The starting design is a nanobody set against a DUF1652 domain-containing protein from Pseudomonas.

The target sequence is: MFLSALELRNIIESSFLPKRCQCSLSPDLTMTVKVYADKQTDHVDLLVTGINAKRLTGSREINDLIAELRSDIQHRAEFRPLHLDRKAI

The nanobody starts as: EVQLVESGGGLVQPGGSLRLSCAASGFTFSTYIMAWFRQAPGKEREGVSGILSSEGITYYADSVKGRFTISSDNAKNTVYLQMNSLRPEDTAVYYCARPGSGYNRLFGSQYYSYWGKGTLVTVSS

Predicted structure:
């Protein structure tokens, strides 16, 4: 990994502005991302754990993750547990 | 192989209580979110509650918050859903679920790849 833990966290957290985002990285390089609904509540729009930060080796991988997380937020807002996963049934 | 087996469903009067259990095998229990979903007749499957034991995280749908409590016994690889103050609208088949490989996501049934067969809860006078 060519980025420091701090640099990676800053990239992820800044990608969700103006929403407040907390990104944490465990000693085993497992990442957790929490994105809040707005600045003034503790209501959470997204909580994802278990992200393998060892695989975030370049800008493409980081951008792919950010895009996936943004998609998760949009699906939560529009389709919050209204549809089954394409593979679940 | 991953297996999830629900139990504890049944018929109960409004205001009553039930405790559901989900016995899990074939994986390291504490590192995955374990979630309860439910599906009432003619409705879409919806999330009820989830727990991630390694992080101490629990969550609840607004409709059950304060009435339902999720917990786990890591030694038994078992998740529980204590359902109190049951209402007729809680009538559904309840499913235990675990995410697919990759990372945990709290919401959206599309992210869960392993499901039990379900246990029926009927709340009726």
């Amino acid at each position: 990994m060519f980025l420091s833990a701090l640099e990676l966290r800053n990239i992820i957290e800044s990608s969700f502005l103006p929403k407040r985002c907390q990104c944490s990285l465990s000693p085993d390089l497992t990442m957790t991302v929490k994105v809040y609904a707005d600045k003034q509540t503790d209501h959470v729009d997204l909580l994802v754990t278990g992200i393998n930060a060892k695989r975030l080796t370049g800008s493409r991988e980081i951008n792919d993750l950010i895009a996936e997380l943004r998609s998760d937020i949009q699906h939560r807002a529009e389709f919050r547990p209204l549809h089954l996963d394409r593979k679940a049934i | 192989e991953v297996q999830l087996v629900e139990s504890g469903g049944g018929l109960v009067q409004p205001g009553g209580s039930l405790r559901l259990s989900c016995a899990a095998s074939g994986f390291t229990f504490s590192t995955y979110i374990m979630a309860w979903f439910r599906q009432a007749p003619g409705k879409e499957r919806e999330g009820v509650s989830g727990i991630l034991s390694s992080e101490g995280i629990t969550y609840y749908a607004d409709s059950v918050k304060g009435r339902f409590t999720i917990s786990s016994d890591n030694a038994k690889n078992t998740v529980y859903l204590q359902m109190n103050s049951l209402r007729p609208e809680d009538t559904a088949v309840y499913y235990c679920a675990r995410p697919g490989s990759g990372y945990n996501r709290l919401f959206g049934s599309q992210y869960y790849s392993y499901w039990g067969k379900g246990t029926l809860v009927t709340v009726s006078s």

Numbering runs sequentially along each chain, without an antibody scheme. The binder's CDR3 lies across a target strand, Leu47 to Ile51, and reaches a helix bearing Glu68, Asp72 and Arg76, while CDR2 leans on the same strand. All structures and outcomes here are computed, so real binding may differ.

Each step is compared with the reference, the best design so far. Substitutions are always in the binder, and the residues named as their contacts are the target's.

Is the interaction likely to be reinforced by G102D+R105N+S109G? Arg105 rests on Val48 and forms salt bridges with Glu68 and Asp72, while Gly102 and Ser109 have no steady partner. No, it is likely undermined, and the start remains the reference. No reliable pose emerges. Removing a positive charge and adding a negative one near an acidic helix may be responsible.

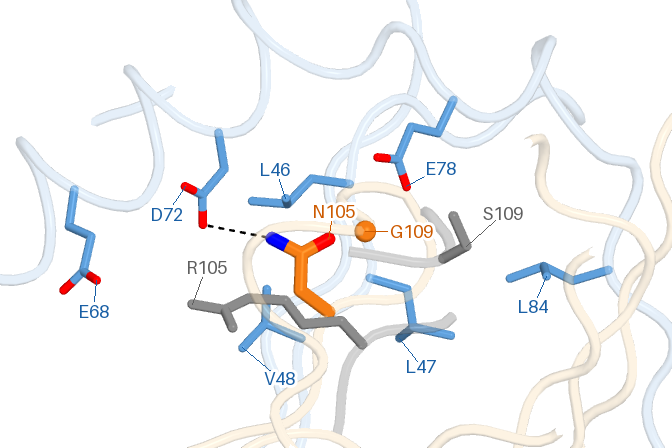
R105N and S109G near the target's Val48, Glu68 and Asp72, with old side chains gray, new ones orange and target residues blue. Here and below, any dashes link polar atoms that lie close in one sampled model; the discussion ignores those that don't recur across predictions.

Imagine a version that differs only by F107E+S109H, where Phe107 lies against Arg76 and Ser109 is free. How would its affinity compare? It is predicted to be lower, so we keep the reference. The binder cannot be placed with confidence. Glutamate could in principle pair with arginine, but the ring's broad nonpolar surface may matter more.

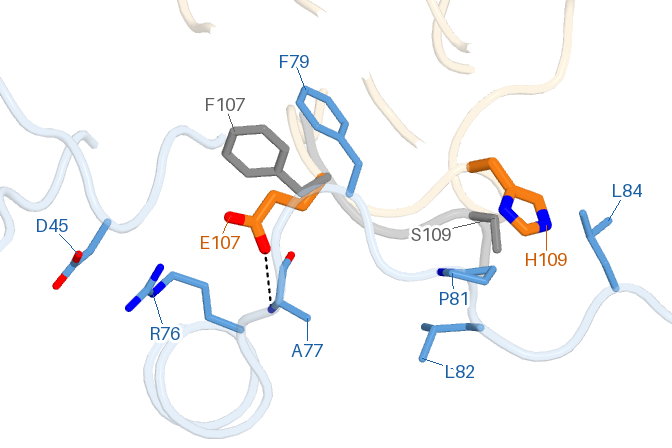
F107E and S109H near the target's Arg76, Phe79 and Leu82.

Is this a worse binder after N104Q+L106A+Y111F? Asn104 meets Thr49 through packing and hydrogen bonds, one between backbones. Leu106 touches Leu47, and Tyr111 hydrogen-bonds to Asp72. No, it is predicted to bind far better, and becomes the reference.

The pose shifts. Gln104 keeps the backbone bond to Thr49 and Ala106 adds one to Leu47, while Phe111 leaves the target. The binder's Ile33 reaches Thr49 and its Glu55 reaches Ser24 and Thr32, though Tyr103 loses Gly50 and Glu68. A smaller side chain at 106 plausibly lets the two backbones pair like neighbouring strands in a sheet, but these three changes share the credit.

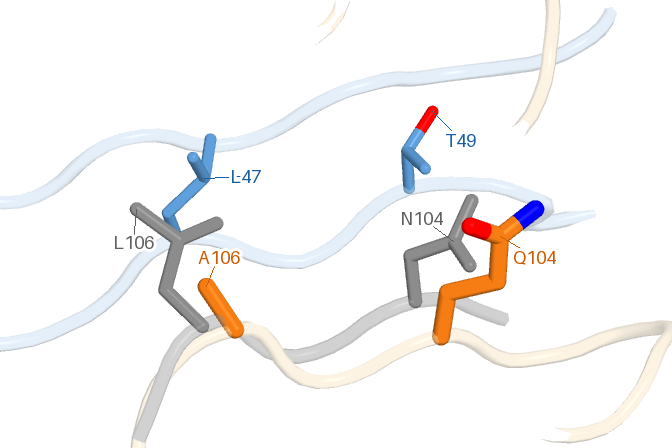
N104Q and L106A beside the target's Leu47 and Thr49.

Is the interaction likely to be reinforced by S101G+G102K? Ser101 has no lasting contact, and Gly102 grazes Thr49 and Gly50. Yes, it is likely reinforced, and this version is the new reference. Gly101 stays free and Lys102 only brushes Gly50, so the benefit seems indirect. As the pose adjusts, the binder's Tyr103 regains Gly50, reaches Leu65, and moves its hydrogen bond from Asp72 to Glu68.

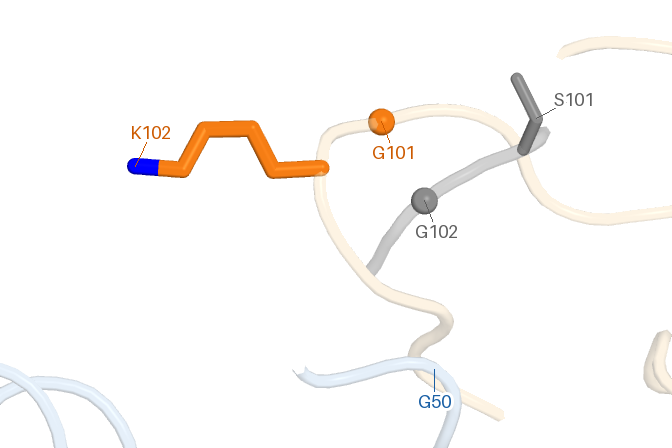
G102K and S101G beside the target's Gly50.

Suppose we make Q104N+A106L, restoring the original residues where the backbone now bonds to Thr49 and Leu47. How would affinity compare? It is predicted to be far lower, with no dependable pose, and the reference stands. Phe111 is still present, so at least one of Gln104 and Ala106 appears important, perhaps for allowing close backbone pairing.

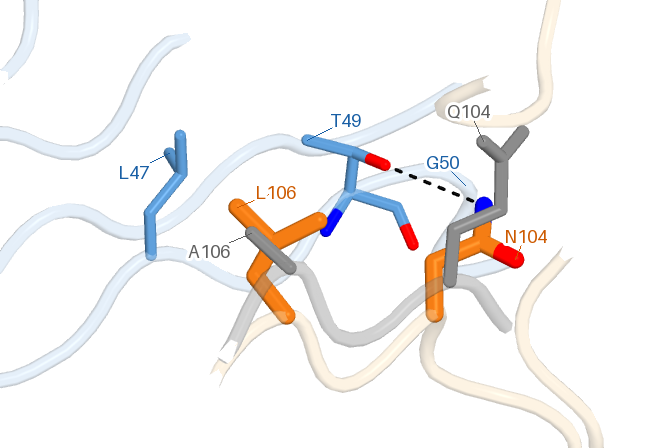
Q104N and A106L near the target's Leu47, Thr49 and Gly50.

Does Y103G+G108N make a worse binder? Tyr103 sits among Val48, Gly50, Ile51, Leu65 and Leu69 and hydrogen-bonds to Glu68, while Gly108 has no regular partner. Yes, it is predicted to bind far worse and is dropped. No convincing placement appears, probably because glycine leaves the space between strand and helix unfilled.

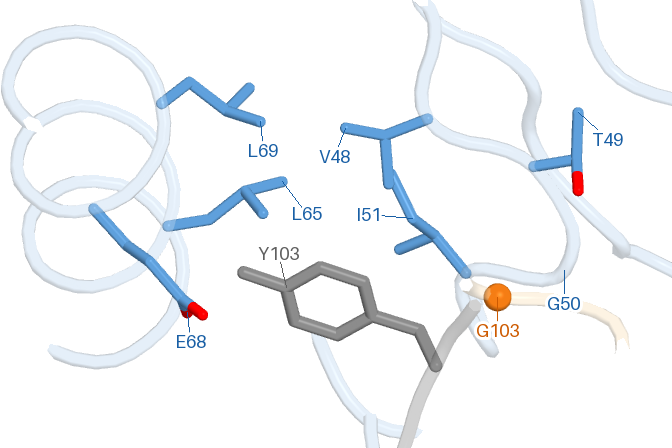
Y103G with the target's Val48, Ile51, Leu65, Glu68 and Leu69.

Would Y103R+F107W strengthen the interaction? Tyr103 occupies that same pocket, and Phe107 now covers Val44, Asp45, Leu46, Leu47, Phe79 and Leu82. No, it is likely much weakened, and we return to the reference. In an altered pose, Arg103 gains a salt bridge to Glu68 but loses Gly50 and both leucines, and Trp107 touches only Arg76. The new charge pair apparently cannot repay so much lost packing.

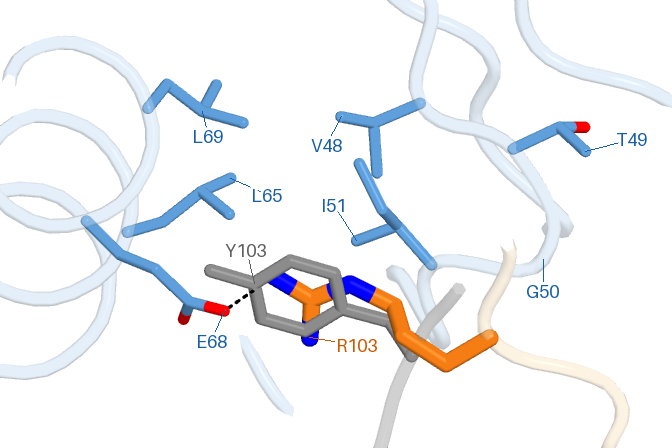
Y103R with the target's Val48, Ile51, Leu65 and Glu68.

Picture I57L+F107W, with Ile57 starting on Leu47 and Phe107 in its largely hydrophobic patch. Where would affinity land? It is expected to fall below the reference, which we retain. Leu57 moves to Lys34 and Leu84. Trp107 keeps most of the patch but trades Phe79 for Arg76, and the binder's Tyr103 loses Leu65. The larger ring may fit less neatly, though the change at 57 could also be responsible.

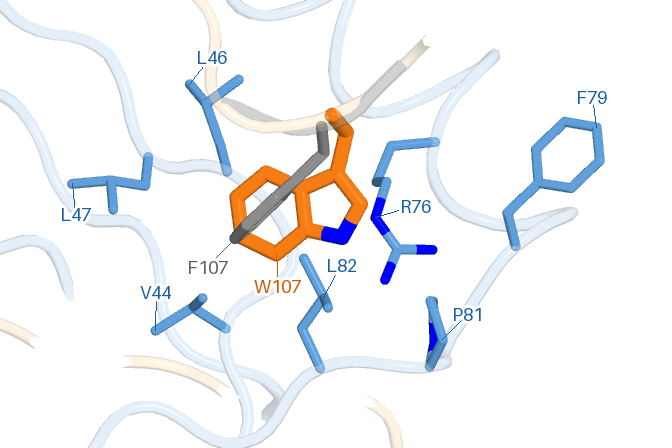
F107W with the target's Val44, Leu46, Leu47, Arg76 and Phe79.

Is the binder worse after I57Y+F107I, which replaces the same Leu47 contact and the same ring? Yes, it is predicted to bind worse and is set aside. The pose moves, Tyr57 rests on Lys34, and Ile107 holds only Val44, Leu46 and Leu82. Both positions lose Leu47, suggesting that shape matters here as well as hydrophobicity.

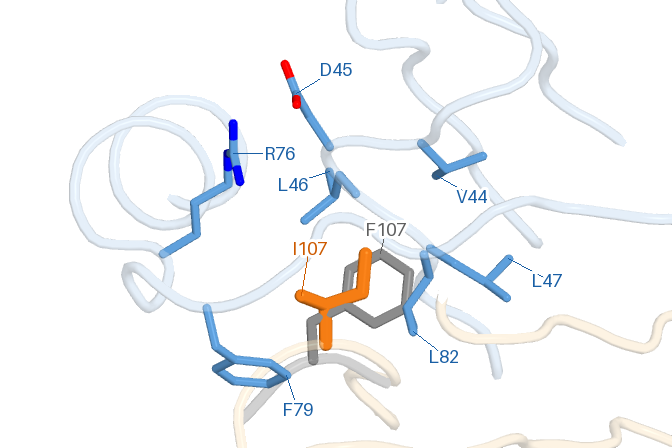
F107I with the target's Val44, Leu46, Leu47 and Leu82.

Is T58P+Y103F+R105N likely to reinforce the interaction? Thr58 hydrogen-bonds to the Asp85 backbone and touches Ala88, Tyr103 fills its pocket, and Arg105 bridges Glu68 and Asp72. No, it is likely undermined severely, so nothing is kept. With the binder repositioned, Pro58, which has no backbone hydrogen to donate, loses contact. Phe103 keeps just Val48 and Ile51 and lacks the hydroxyl for Glu68. Asn105 hydrogen-bonds to Asp72 but cannot form salt bridges. Any of these losses could contribute.

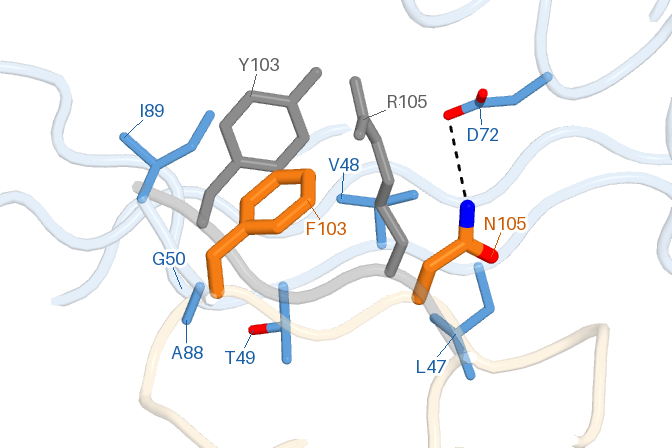
Y103F and R105N near the target's Val48, Gly50 and Asp72.

Imagine L52A+T58F+F107H, changing residues that sit on Thr49, on Asp85 and Ala88, and on the patch around Leu46. How would affinity compare? It is predicted to be far lower, leaving the reference in place. Ala52 loses Thr49, as does the binder's Gln104. Yet Phe58 keeps a backbone bond and spreads over Asp85 to Ala88, while His107 retains most of the patch and bonds to the Leu47 backbone. The contacts explain so large a drop poorly, though weaker packing on Thr49 may contribute.

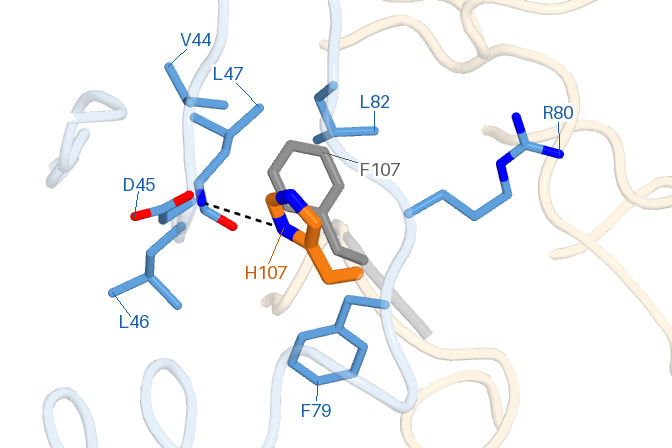
F107H with the target's Leu46, Leu47, Phe79 and Leu82.

Do we get a worse binder from Y103L+G108Y, replacing the pocket tyrosine and a glycine with no steady contact? Yes, predicted binding is worse, and the pair is discarded. The pose changes, Leu103 touches only Ile51, and Tyr108 merely skims His75 and Arg76. Leucine seems too short to span the pocket, and it cannot hydrogen-bond to Glu68.

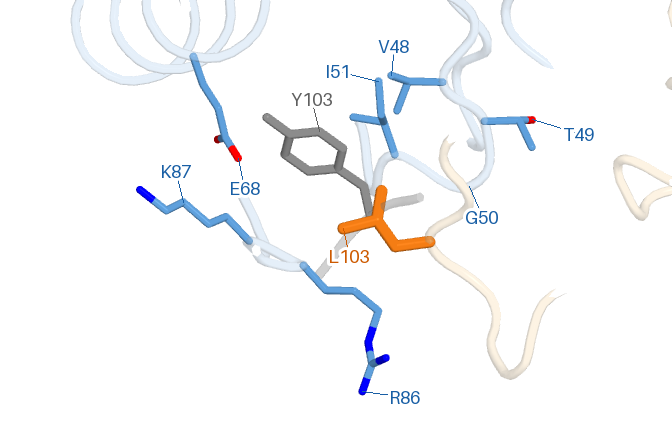
Y103L with the target's Val48, Ile51 and Glu68.

Could L52Y+T58K+Q104L reinforce the interaction? Leu52 and Gln104 both lie on Thr49, and Thr58 holds Asp85. No, it is likely much weaker, and the reference is unchanged. Without a trustworthy pose we can only guess at the cause, perhaps crowding around Thr49.

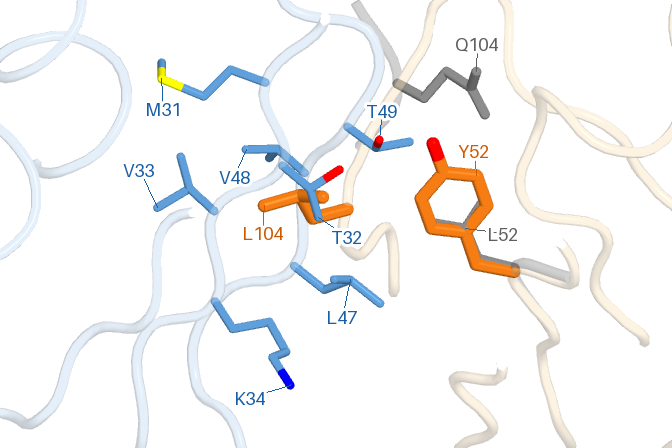
Q104L and L52Y laid onto the reference pose, near the target's Thr32, Leu47 and Thr49.

Consider I33T+G56Y+R105K. Ile33, in CDR1, touches Thr49, Gly56 grazes Asp85 and Arg86, and Arg105 pairs with the two helix acids. How would affinity compare? It is expected to be far lower, so these are not adopted. No pose is well supported. Lysine preserves the charge but may not engage both acids as arginine does, and the other two changes could matter as much.

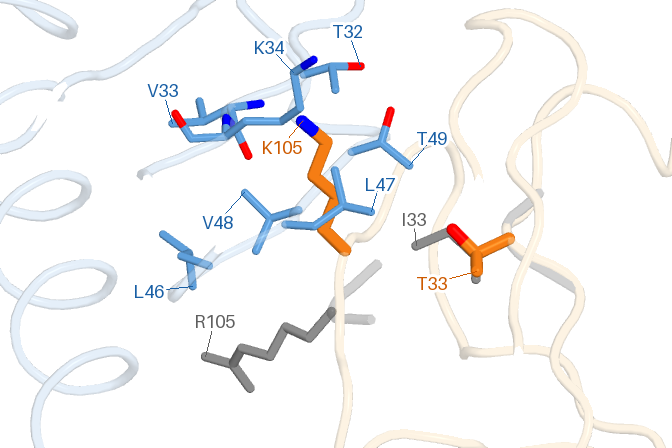
R105K and I33T laid onto the reference pose, near the target's Leu47, Val48 and Thr49.

Is binding worse after S53A+E55L+Y103R? Ser53 is free, Glu55 hydrogen-bonds to Ser24 and touches Thr32, and Tyr103 lies between strand and helix. Yes, it is predicted to be worse, and we keep the reference. The binder shifts, Ala53 stays free, and Leu55 keeps Thr32 without the hydrogen bond. Arg103 makes only a salt bridge to Glu68, which again seems a poor exchange for the ring's packing.

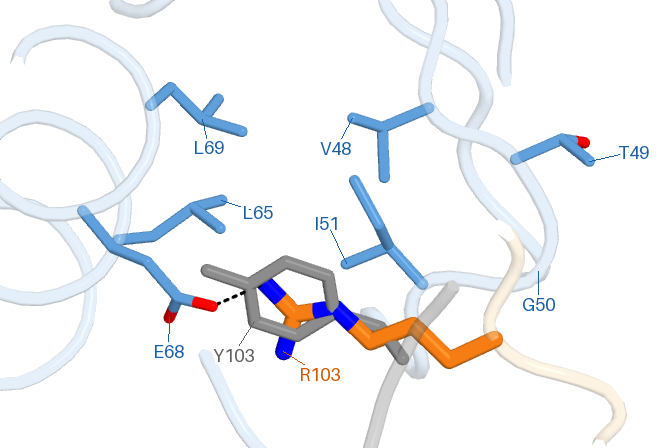
Y103R near the target's Ile51, Leu65, Glu68 and Leu69.

Is the interaction likely to gain from L52A+Y103R+G108S? Leu52 rests on Thr49, Tyr103 is in its pocket, and Gly108 is unengaged. No, it is likely to suffer badly, and none is carried forward. Arg103 pairs with Glu68 and keeps Val48 and Ile51, while Ser108 just brushes Glu78. Ala52 and the binder's Ile33 and Gln104 all stop packing on Thr49. New backbone bonds to the target's Glu78 and Pro81 apparently do not compensate.

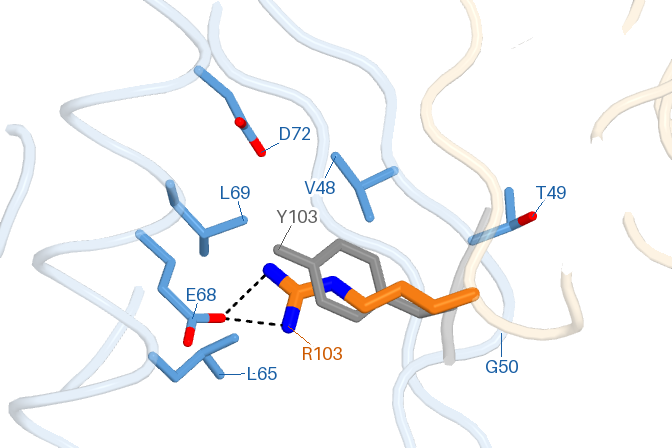
Y103R with the target's Val48, Leu65, Glu68 and Asp72.

Imagine Y59H+F107Y, where Tyr59 lies on Leu47 and Leu82, both also touched by Phe107. How would affinity compare? It is predicted to be far lower, and the reference holds. His59 hardly reaches Leu47, and Tyr107 keeps only Val44, Asp45 and Leu46. A smaller ring at 59 and an added hydroxyl at 107 may both suit this greasy surface poorly.

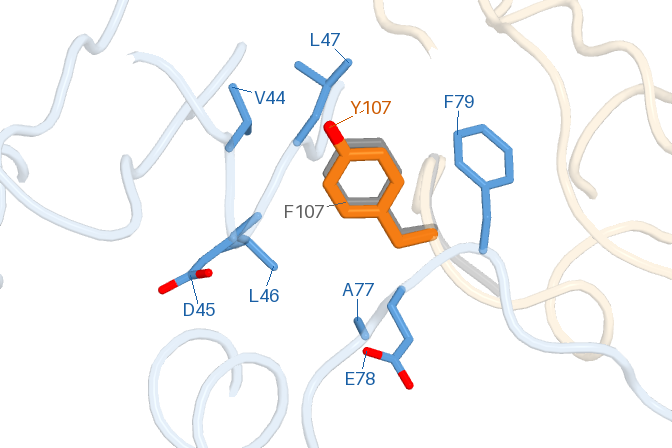
F107Y with the target's Val44, Leu46, Leu47 and Phe79.

Is this a worse binder after I33E+Y59D+F107L? Ile33 touches Thr49, while Tyr59 and Phe107 share Leu47 and Leu82. Yes, it is predicted to bind far worse and is not kept. No credible pose forms, plausibly because two acids now replace residues that supplied nonpolar packing.

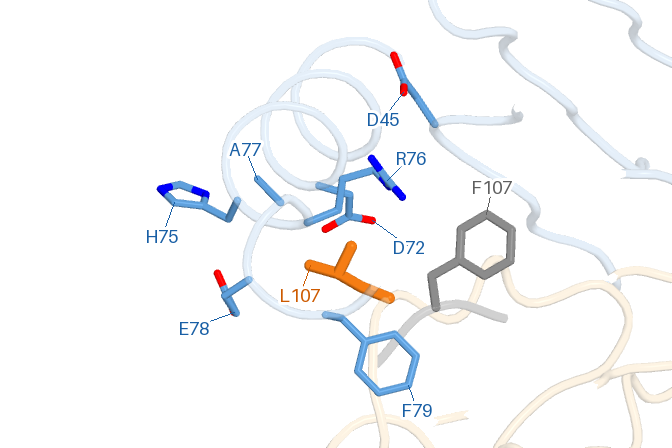
F107L laid onto the reference pose, near the target's Asp45, Arg76 and Phe79.

The best design overall therefore carries S101G+G102K+N104Q+A106 in place of Leu106, together with Y111F. It is predicted to bind far better than the start, with moderate confidence in the modelled interface.

Its sequence is: EVQLVESGGGLVQPGGSLRLSCAASGFTFSTYIMAWFRQAPGKEREGVSGILSSEGITYYADSVKGRFTISSDNAKNTVYLQMNSLRPEDTAVYYCARPGGKYQRAFGSQFYSYWGKGTLVTVSS

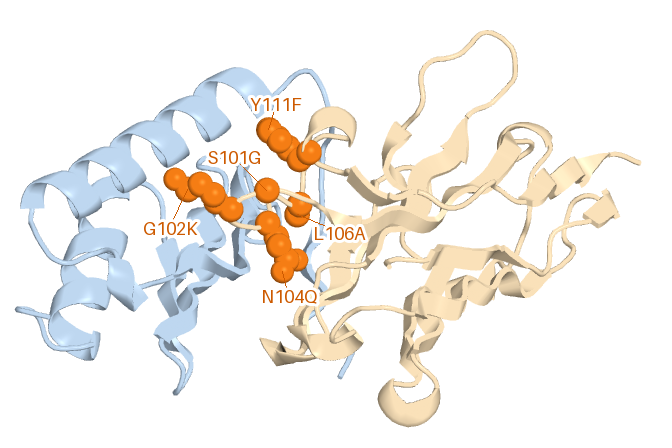
The final complex, with the target pale blue, the binder pale orange and side chains that differ from the start as orange spheres.

So what does this target want? The predictions favor a CDR3 that pairs its backbone with the target's Leu47 and Thr49, using glutamine at 104 and a small alanine at 106. They favor tyrosine at 103, whose ring fills the pocket while its hydroxyl reaches Glu68, arginine at 105 for Glu68 and Asp72, and phenylalanine at 107 for the patch spanning Val44 to Leu47, Phe79 and Leu82. Gly101 and Lys102 seem to help indirectly.

Around this core, the binder's Ile33 and Leu52 cover Thr49, and Ile57 and Tyr59 cover Leu47. Its Thr58 and framework Tyr60 add backbone bonds to the target's Asp85 and His83. Since substitutions always come in groups, individual preferences remain inferences. Still, the predictions advise against trading fitted aromatic rings for charges or other shapes, putting acids at nonpolar contacts, and disturbing the backbone pairing or the packing around Thr49.